User: The target is a tail assembly chaperone from Bifidobacterium.

Target sequence: MAEPDYKPVEIQLDDTPDLPDVHLDVLGMKLDLPNLNSAELPLEVVQAVLLIKSKTVLDDTTAFQATSVFLAYFEHERPNFWAKLKTTDRPIAWINATVKAWAEQSGIDPKSVS

Starting minibinder: SKKPSLKEVLAAAKELNEIIERNSDYLYSLSDEELDEFYEEFAKRFPDHDSLLLILKEYFEEIRRRRRQ

Structure prediction before any mutation:
Amino acid sequence: MAEPDYKPVEIQLDDTPDLPDVHLDVLGMKLDLPNLNSAELPLEVVQAVLLIKSKTVLDDTTAFQATSVFLAYFEHERPNFWAKLKTTDRPIAWINATVKAWAEQSGIDPKSVS
Amino acid sequence: SKKPSLKEVLAAAKELNEIIERNSDYLYSLSDEELDEFYEEFAKRFPDHDSLLLILKEYFEEIRRRRRQ
Repeated sequence: MAEPDYKPVEIQLDDTPDLPDVHLDVLGMKLDLPNLNSAELPLEVVQAVLLIKSKTVLDDTTAFQATSVFLAYFEHERPNFWAKLKTTDRPIAWINATVKAWAEQSGIDPKSVS
Repeated sequence: SKKPSLKEVLAAAKELNEIIERNSDYLYSLSDEELDEFYEEFAKRFPDHDSLLLILKEYFEEIRRRRRQ
């Protein structure tokens, strides 16, 4: 009796398409961000966007957990924006609006288009 | 400079998220004074993490707001 052969499929990567950067105006500041579909972003940031996008009703604990990732990212990668964000009376609302616009301009919300 | 890497900052955010997830019922049970004590202990342990301190403060203010409803 012949043993089953292991015949793996070799994986090679295709070229990544060029994805346009996202340009936002938030709190009177220009905010230039990588496209969320690009390979430039940490996995944790992409996962947090997908978590927020997957929720139709945002419970408070989930909202704060996802938002903590974004605040940490912006504090590190966009410190001038972070400094401005801290001066507002609603920093959580502003960051969530920013992330939503970032996702929309990256093309991550196909259902809202149709 | 002694600035943490992006990877280290994101790992700290995930650690805060795990603390909140593991302890959400407990945190909701704390008095206003106990929430303040928790915040101050966290701030002592993580003094260079303004973003995490902000989110923790906002989470505790939401807990307090729900108590007043």

Reply: All structures and binding effects here are computed predictions, untested by experiment.

User: Say we engineer Y59V into the binder. Gain, loss, or no real change in predicted binding?

Reply: A large predicted loss. Y59, in binder helix 3, rests against target F64, and with valine no reliable complex emerges. A short, branched side chain probably cannot replace the aromatic ring's reach. The starting design remains the reference, the best so far.

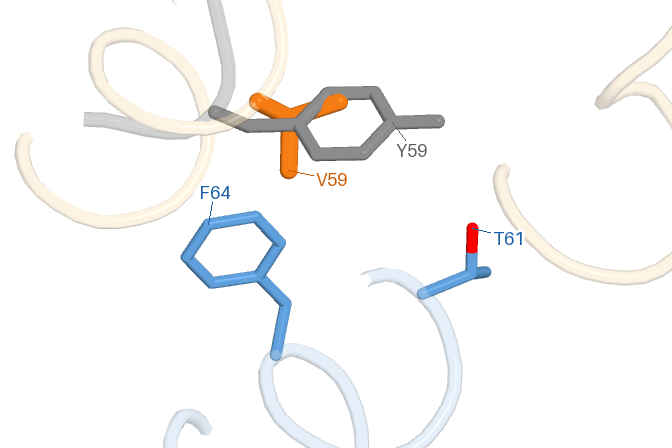
Y59V near target T61 and F64, with the old side chain gray, the new one orange and target residues blue. Only one of the repeated predictions is pictured each time, with dashes for its possible hydrogen bonds; the text counts only contacts that most of the models share.

User: Is S51A an upgrade over the reference?

Reply: No, it's predicted to be a sideways move. S51, in binder helix 3, nestles against target L71, E75 and W82, hydrogen bonding to E75 through both backbone and side chain. Alanine keeps everything except the side-chain bond, so the hydroxyl appears dispensable. The reference keeps serine.

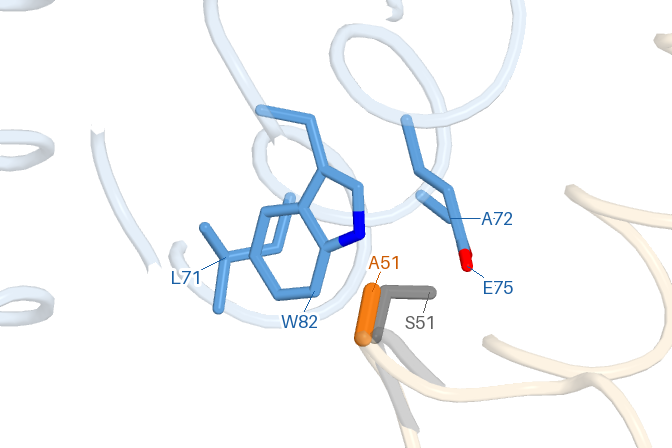
S51A among target L71, A72, E75 and W82.

User: Should I20S be considered a gain-of-binding mutant?

Reply: No, it's predicted to lose heavily. I20, in binder helix 1, only grazes target T61 and Q65, yet serine leaves the binder without a dependable placement. Those light contacts don't explain the loss; a nonpolar side chain may be needed to support the local packing.

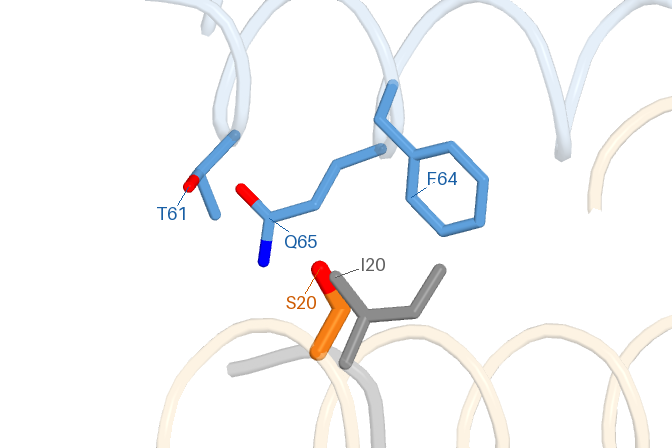
I20S near target T61, F64 and Q65.

User: Is binding lost with I20V/R66K?

Reply: No, a gain is predicted, and this mutant becomes the reference. Binder V20 now meets target F64, as does binder L16, although binder N17 loses a backbone hydrogen bond to target Q65. In helix 3, K66 preserves arginine's salt bridge to target D60. Better nonpolar coverage of F64 is a plausible cause, but neither substitution can be credited alone.

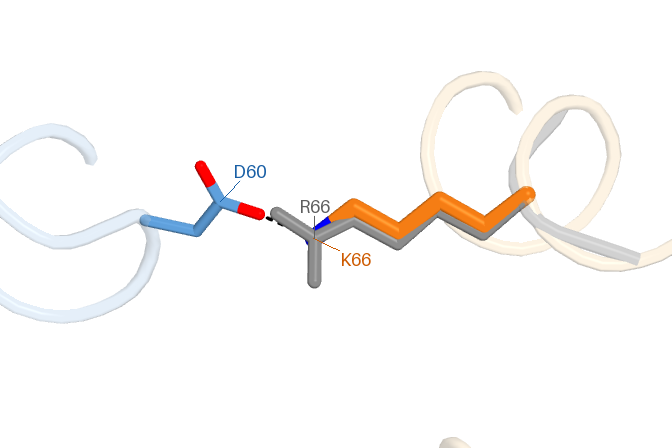
R66K beside target D60.

User: Say we introduce S51H. Gain, loss, or no real change?

Reply: A large predicted loss. Serine's fit against target L71, E75 and W82 gives way to an uncertain binding arrangement. Since alanine is tolerated here, the imidazole ring is probably too bulky.

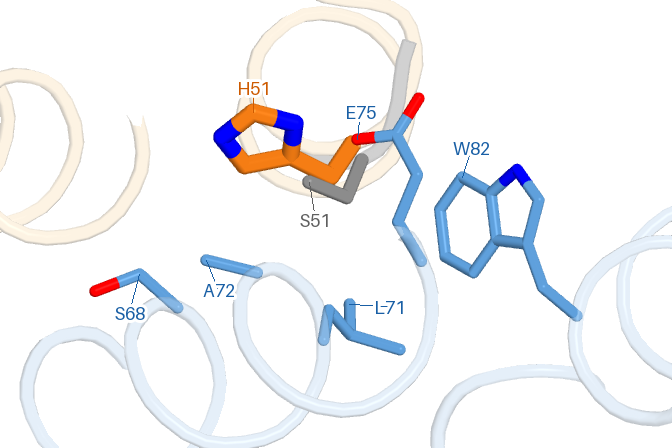
S51H among target S68, L71, A72, E75 and W82.

User: Is L6A/L56V an upgrade over the reference?

Reply: No, it's a steep predicted downgrade. In the reference, L6 of binder helix 1 lies against target P42, H76 and E77, while L56 of helix 3 just brushes target F64. The mutant has no trustworthy docked structure. Removing the L6 packing is a likely cause, though L56V may contribute.

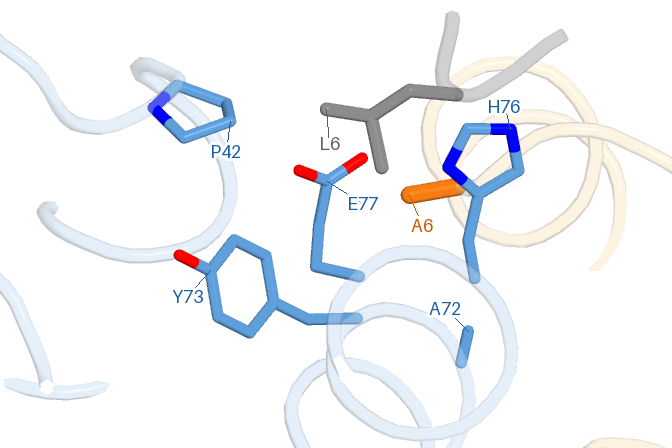
L6A laid onto the reference's pose, near target P42, Y73, H76 and E77.

User: Should S51T count as a gain-of-binding mutant?

Reply: No, predicted binding falls sharply. Threonine retains a hydroxyl, but the binder no longer settles convincingly on the target. The space that serine occupies beside target L71, E75 and W82 seems too tight even for an added methyl branch.

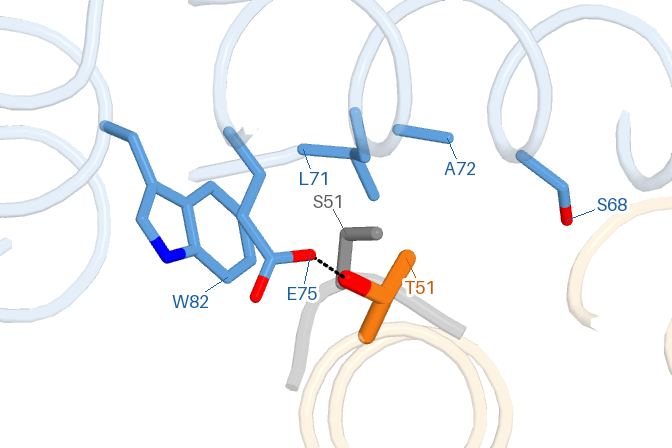
S51T among target S68, L71, A72, E75 and W82.

User: Is binding lost with L10T/A13L?

Reply: Yes, modelled binding declines greatly. In binder helix 1, L10 covers target P42, E44 and Y73, and A13 meets target V69; the mutant yields no credible complex. Threonine may remove useful nonpolar surface, and leucine may crowd a close approach, but the effects can't be separated.

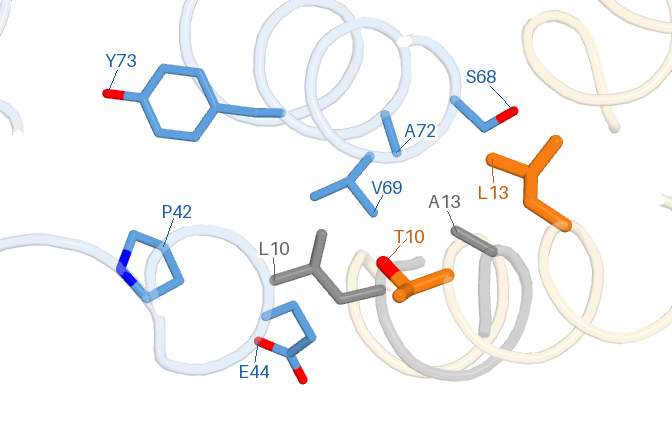
L10T/A13L near target P42, E44, V69 and Y73.

User: Suppose the binder carries L16F. Gain, loss, or no real change?

Reply: No real change is predicted. L16, in binder helix 1, touches target F64, whereas phenylalanine finds no consistent partner. Elsewhere, binder L54 picks up target L71, which may compensate. The reference keeps leucine.

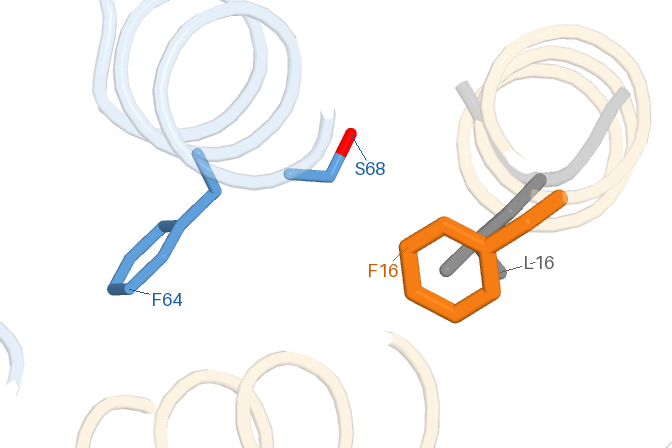
L16F near target F64 and S68.

User: Is L6I/L54A an upgrade?

Reply: No, it's a major predicted downgrade. In the reference, binder L6 contacts target P42, H76 and E77, and L54 in binder helix 3 leans on target W82 and P91. With one leucine reshaped and the other trimmed, the binder's placement becomes unreliable. Either change could be disrupting hydrophobic packing.

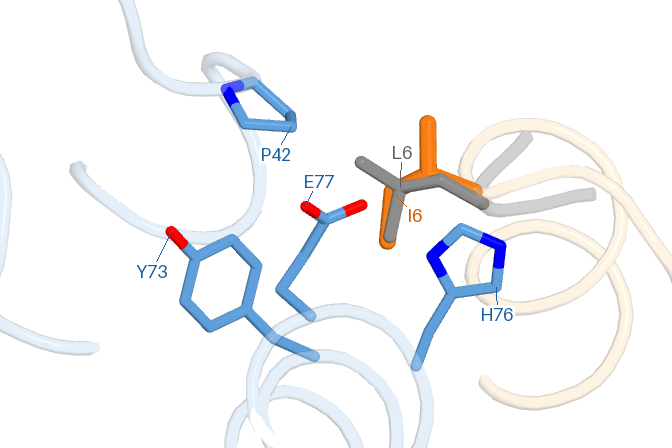
L6I near target P42, Y73, H76 and E77.

User: Should V9R be considered a gain-of-binding mutant?

Reply: Yes, it shows a large predicted gain and becomes the reference. V9, in binder helix 1, touches target A72. Arginine instead stretches along target E75 and H76 and forms a salt bridge with E75. That charge pairing apparently outweighs losing the backbone hydrogen bond from binder P4 to target H76 and the contact of binder A13 with target V69. It may also offset repulsion between E75 and nearby binder D50.

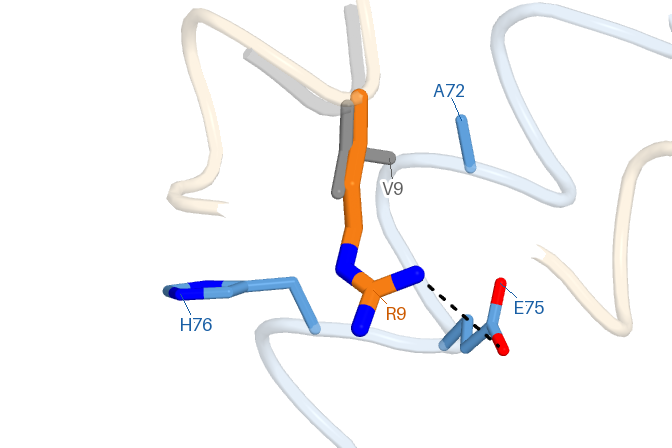
V9R beside target A72, E75 and H76.

User: Is binding lost with R9D/L52A?

Reply: Yes, it's expected to decline severely. Binder D9 hydrogen bonds to target H76, but replaces the salt bridge with a negative charge beside target E75. In helix 3, A52 gives up leucine's faint contact with target S68. Binder L6 and L10 also lose target P42. Charge repulsion is a reasonable explanation, although L52A may share the blame.

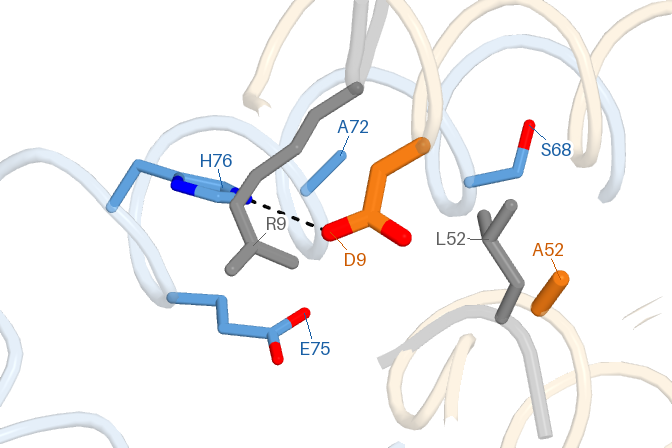
R9D/L52A near target S68, A72, E75 and H76.

User: Say we put S51A into this reference, which carries R9. Gain, loss, or no real change?

Reply: Again, no real change in predicted binding. Alanine retains the packing against target L71, E75 and W82 and the backbone hydrogen bond to E75. Small size seems to matter more than the hydroxyl, and serine stays.

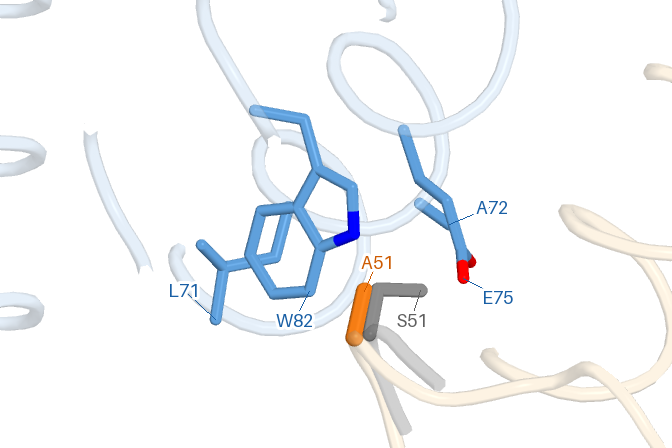
S51A beside target L71, A72, E75 and W82.

User: Is I55N an upgrade over the reference?

Reply: Yes, it's a predicted upgrade, and it is carried forward. I55, in binder helix 3, sits against target F64, T67, S68 and L71. Asparagine keeps most of that packing while hydrogen bonding to S68 and the backbone of F64. Binder L52, L56 and Y59 gain contacts with target S68, F64 and D60, respectively, though binder D50 loses target W82 and its salt bridge to K86, and binder L6 loses target P42. An amide probably suits this partly nonpolar site because it finds polar partners there.

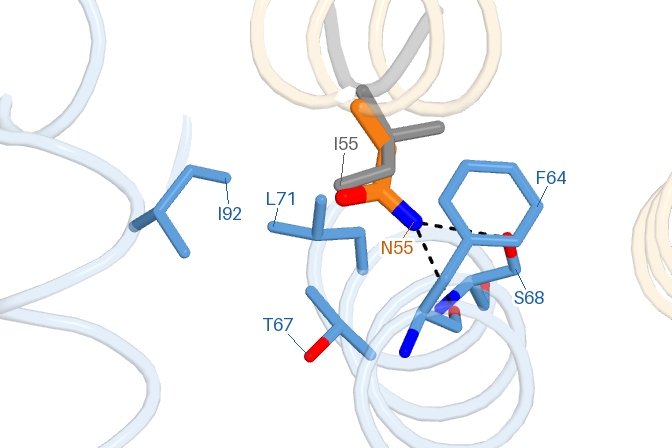
I55N among target F64, T67, S68, L71 and I92.

User: Should L16H count as a gain-of-binding mutant?

Reply: No, it loses predicted binding. Histidine still touches target F64, but target S68 loses its hydrogen bond with binder N55 and its contact with binder L52. The more polar ring may unsettle that neighboring network.

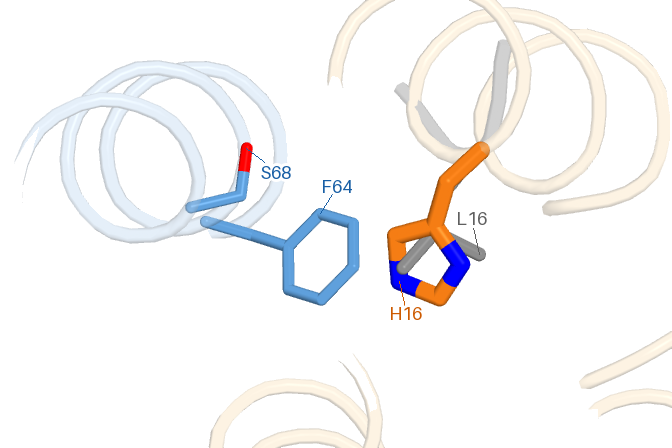
L16H near target F64 and S68.

User: Is binding lost with V20T?

Reply: Yes, computed binding drops steeply. Threonine meets target F64 just as valine does, although binder L56 loses its contact with that ring. The side chains are similar in shape, so the cost probably comes from putting a hydroxyl in nonpolar surroundings, consistent with I20S.

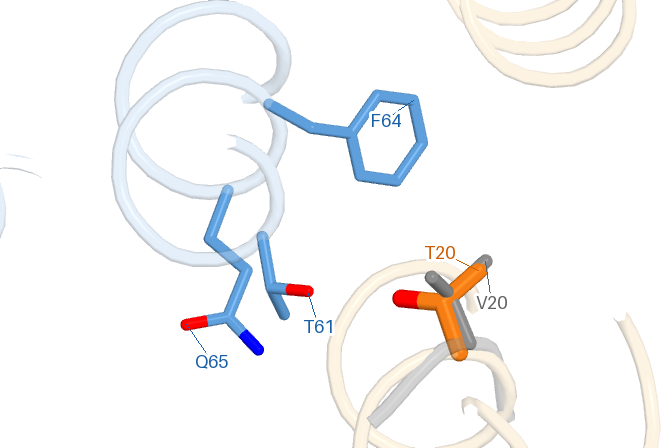
V20T near target T61, F64 and Q65.

User: Say we engineer S5Y/L6Y. Gain, loss, or no real change?

Reply: A large predicted loss. Y5, in the loop before binder helix 1, leans on target H76, which serine only skims. Binder Y6 adds target P42 and A72 but loses E77 and the backbone hydrogen bond to H76. Binder D50 and S51 also lose their backbone bonds to target E75. Despite some new contacts elsewhere, the added bulk may shift the binder out of register; neither tyrosine can be singled out.

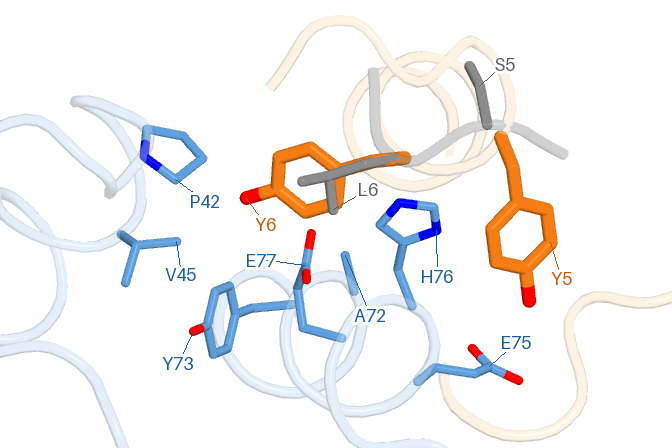
S5Y/L6Y near target P42, A72, Y73, H76 and E77.

User: Is R9F an upgrade over the reference?

Reply: No, it's a predicted downgrade. Phenylalanine still lies along target E75 and H76 and adds A72, while binder P4 regains its backbone hydrogen bond to H76. These gains apparently fail to repay the lost salt bridge with E75.

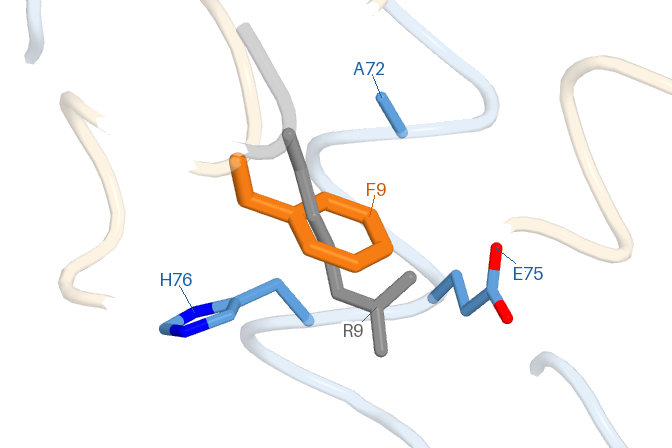
R9F beside target A72, E75 and H76.

User: Should R9M be considered a gain-of-binding mutant?

Reply: No, it's predicted to bind far less well. Methionine reaches target A72, E75 and H76 but cannot form arginine's salt bridge, again suggesting that charge matters, even though binder D50 recovers its bridge to target K86. The contacts don't clearly explain why it fares worse than phenylalanine.

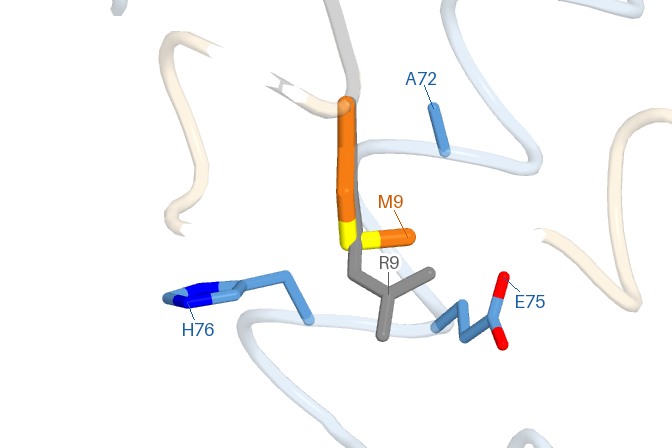
R9M beside target A72, E75 and H76.

User: Which design is best overall, and what does this target want from a binder?

Reply: The best is V9R/I20V/I55N/R66K, which has a confidently modelled interface and is predicted to bind far better than the start.

Final sequence: SKKPSLKERLAAAKELNEIVERNSDYLYSLSDEELDEFYEEFAKRFPDHDSLLLNLKEYFEEIRRKRRQ

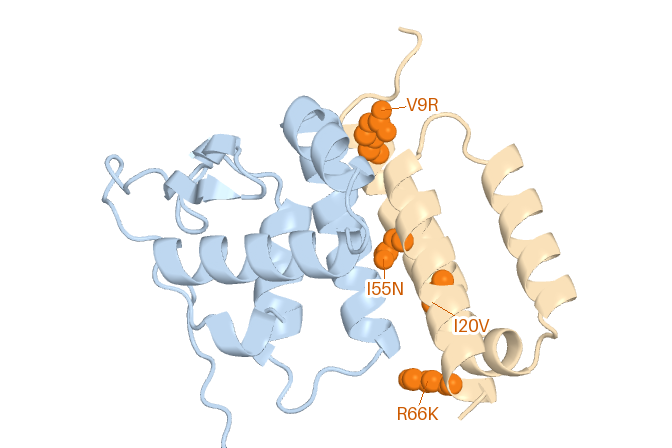
The whole final complex, with the target pale blue, the binder pale orange and the side chains of V9R/I20V/I55N/R66K as orange spheres.

The predictions favor a binder whose helices 1 and 3 follow the target's helical stretch from D60 to E77. At one end, target F64 is surrounded by binder L16, V20, L56 and Y59, with a nonpolar side chain preferred at 20 and tyrosine over valine at 59. Nearby, binder K66 supplies a positive charge for target D60. In the middle, asparagine at binder position 55 combines packing with hydrogen bonds to target S68 and the F64 backbone, while binder N17 bonds to target Q65 and S68.

At the other end, target E75 is best served by arginine at binder position 9 and a small residue, serine or alanine, at 51. Binder leucines 6, 10 and 54 cover target H76, P42 and W82, respectively, and look worth keeping, although that evidence comes only from paired substitutions.

The predictions argue against branching or bulk at binder position 51, a hydroxyl at 20, histidine at 16, and removing or reversing the positive charge at 9.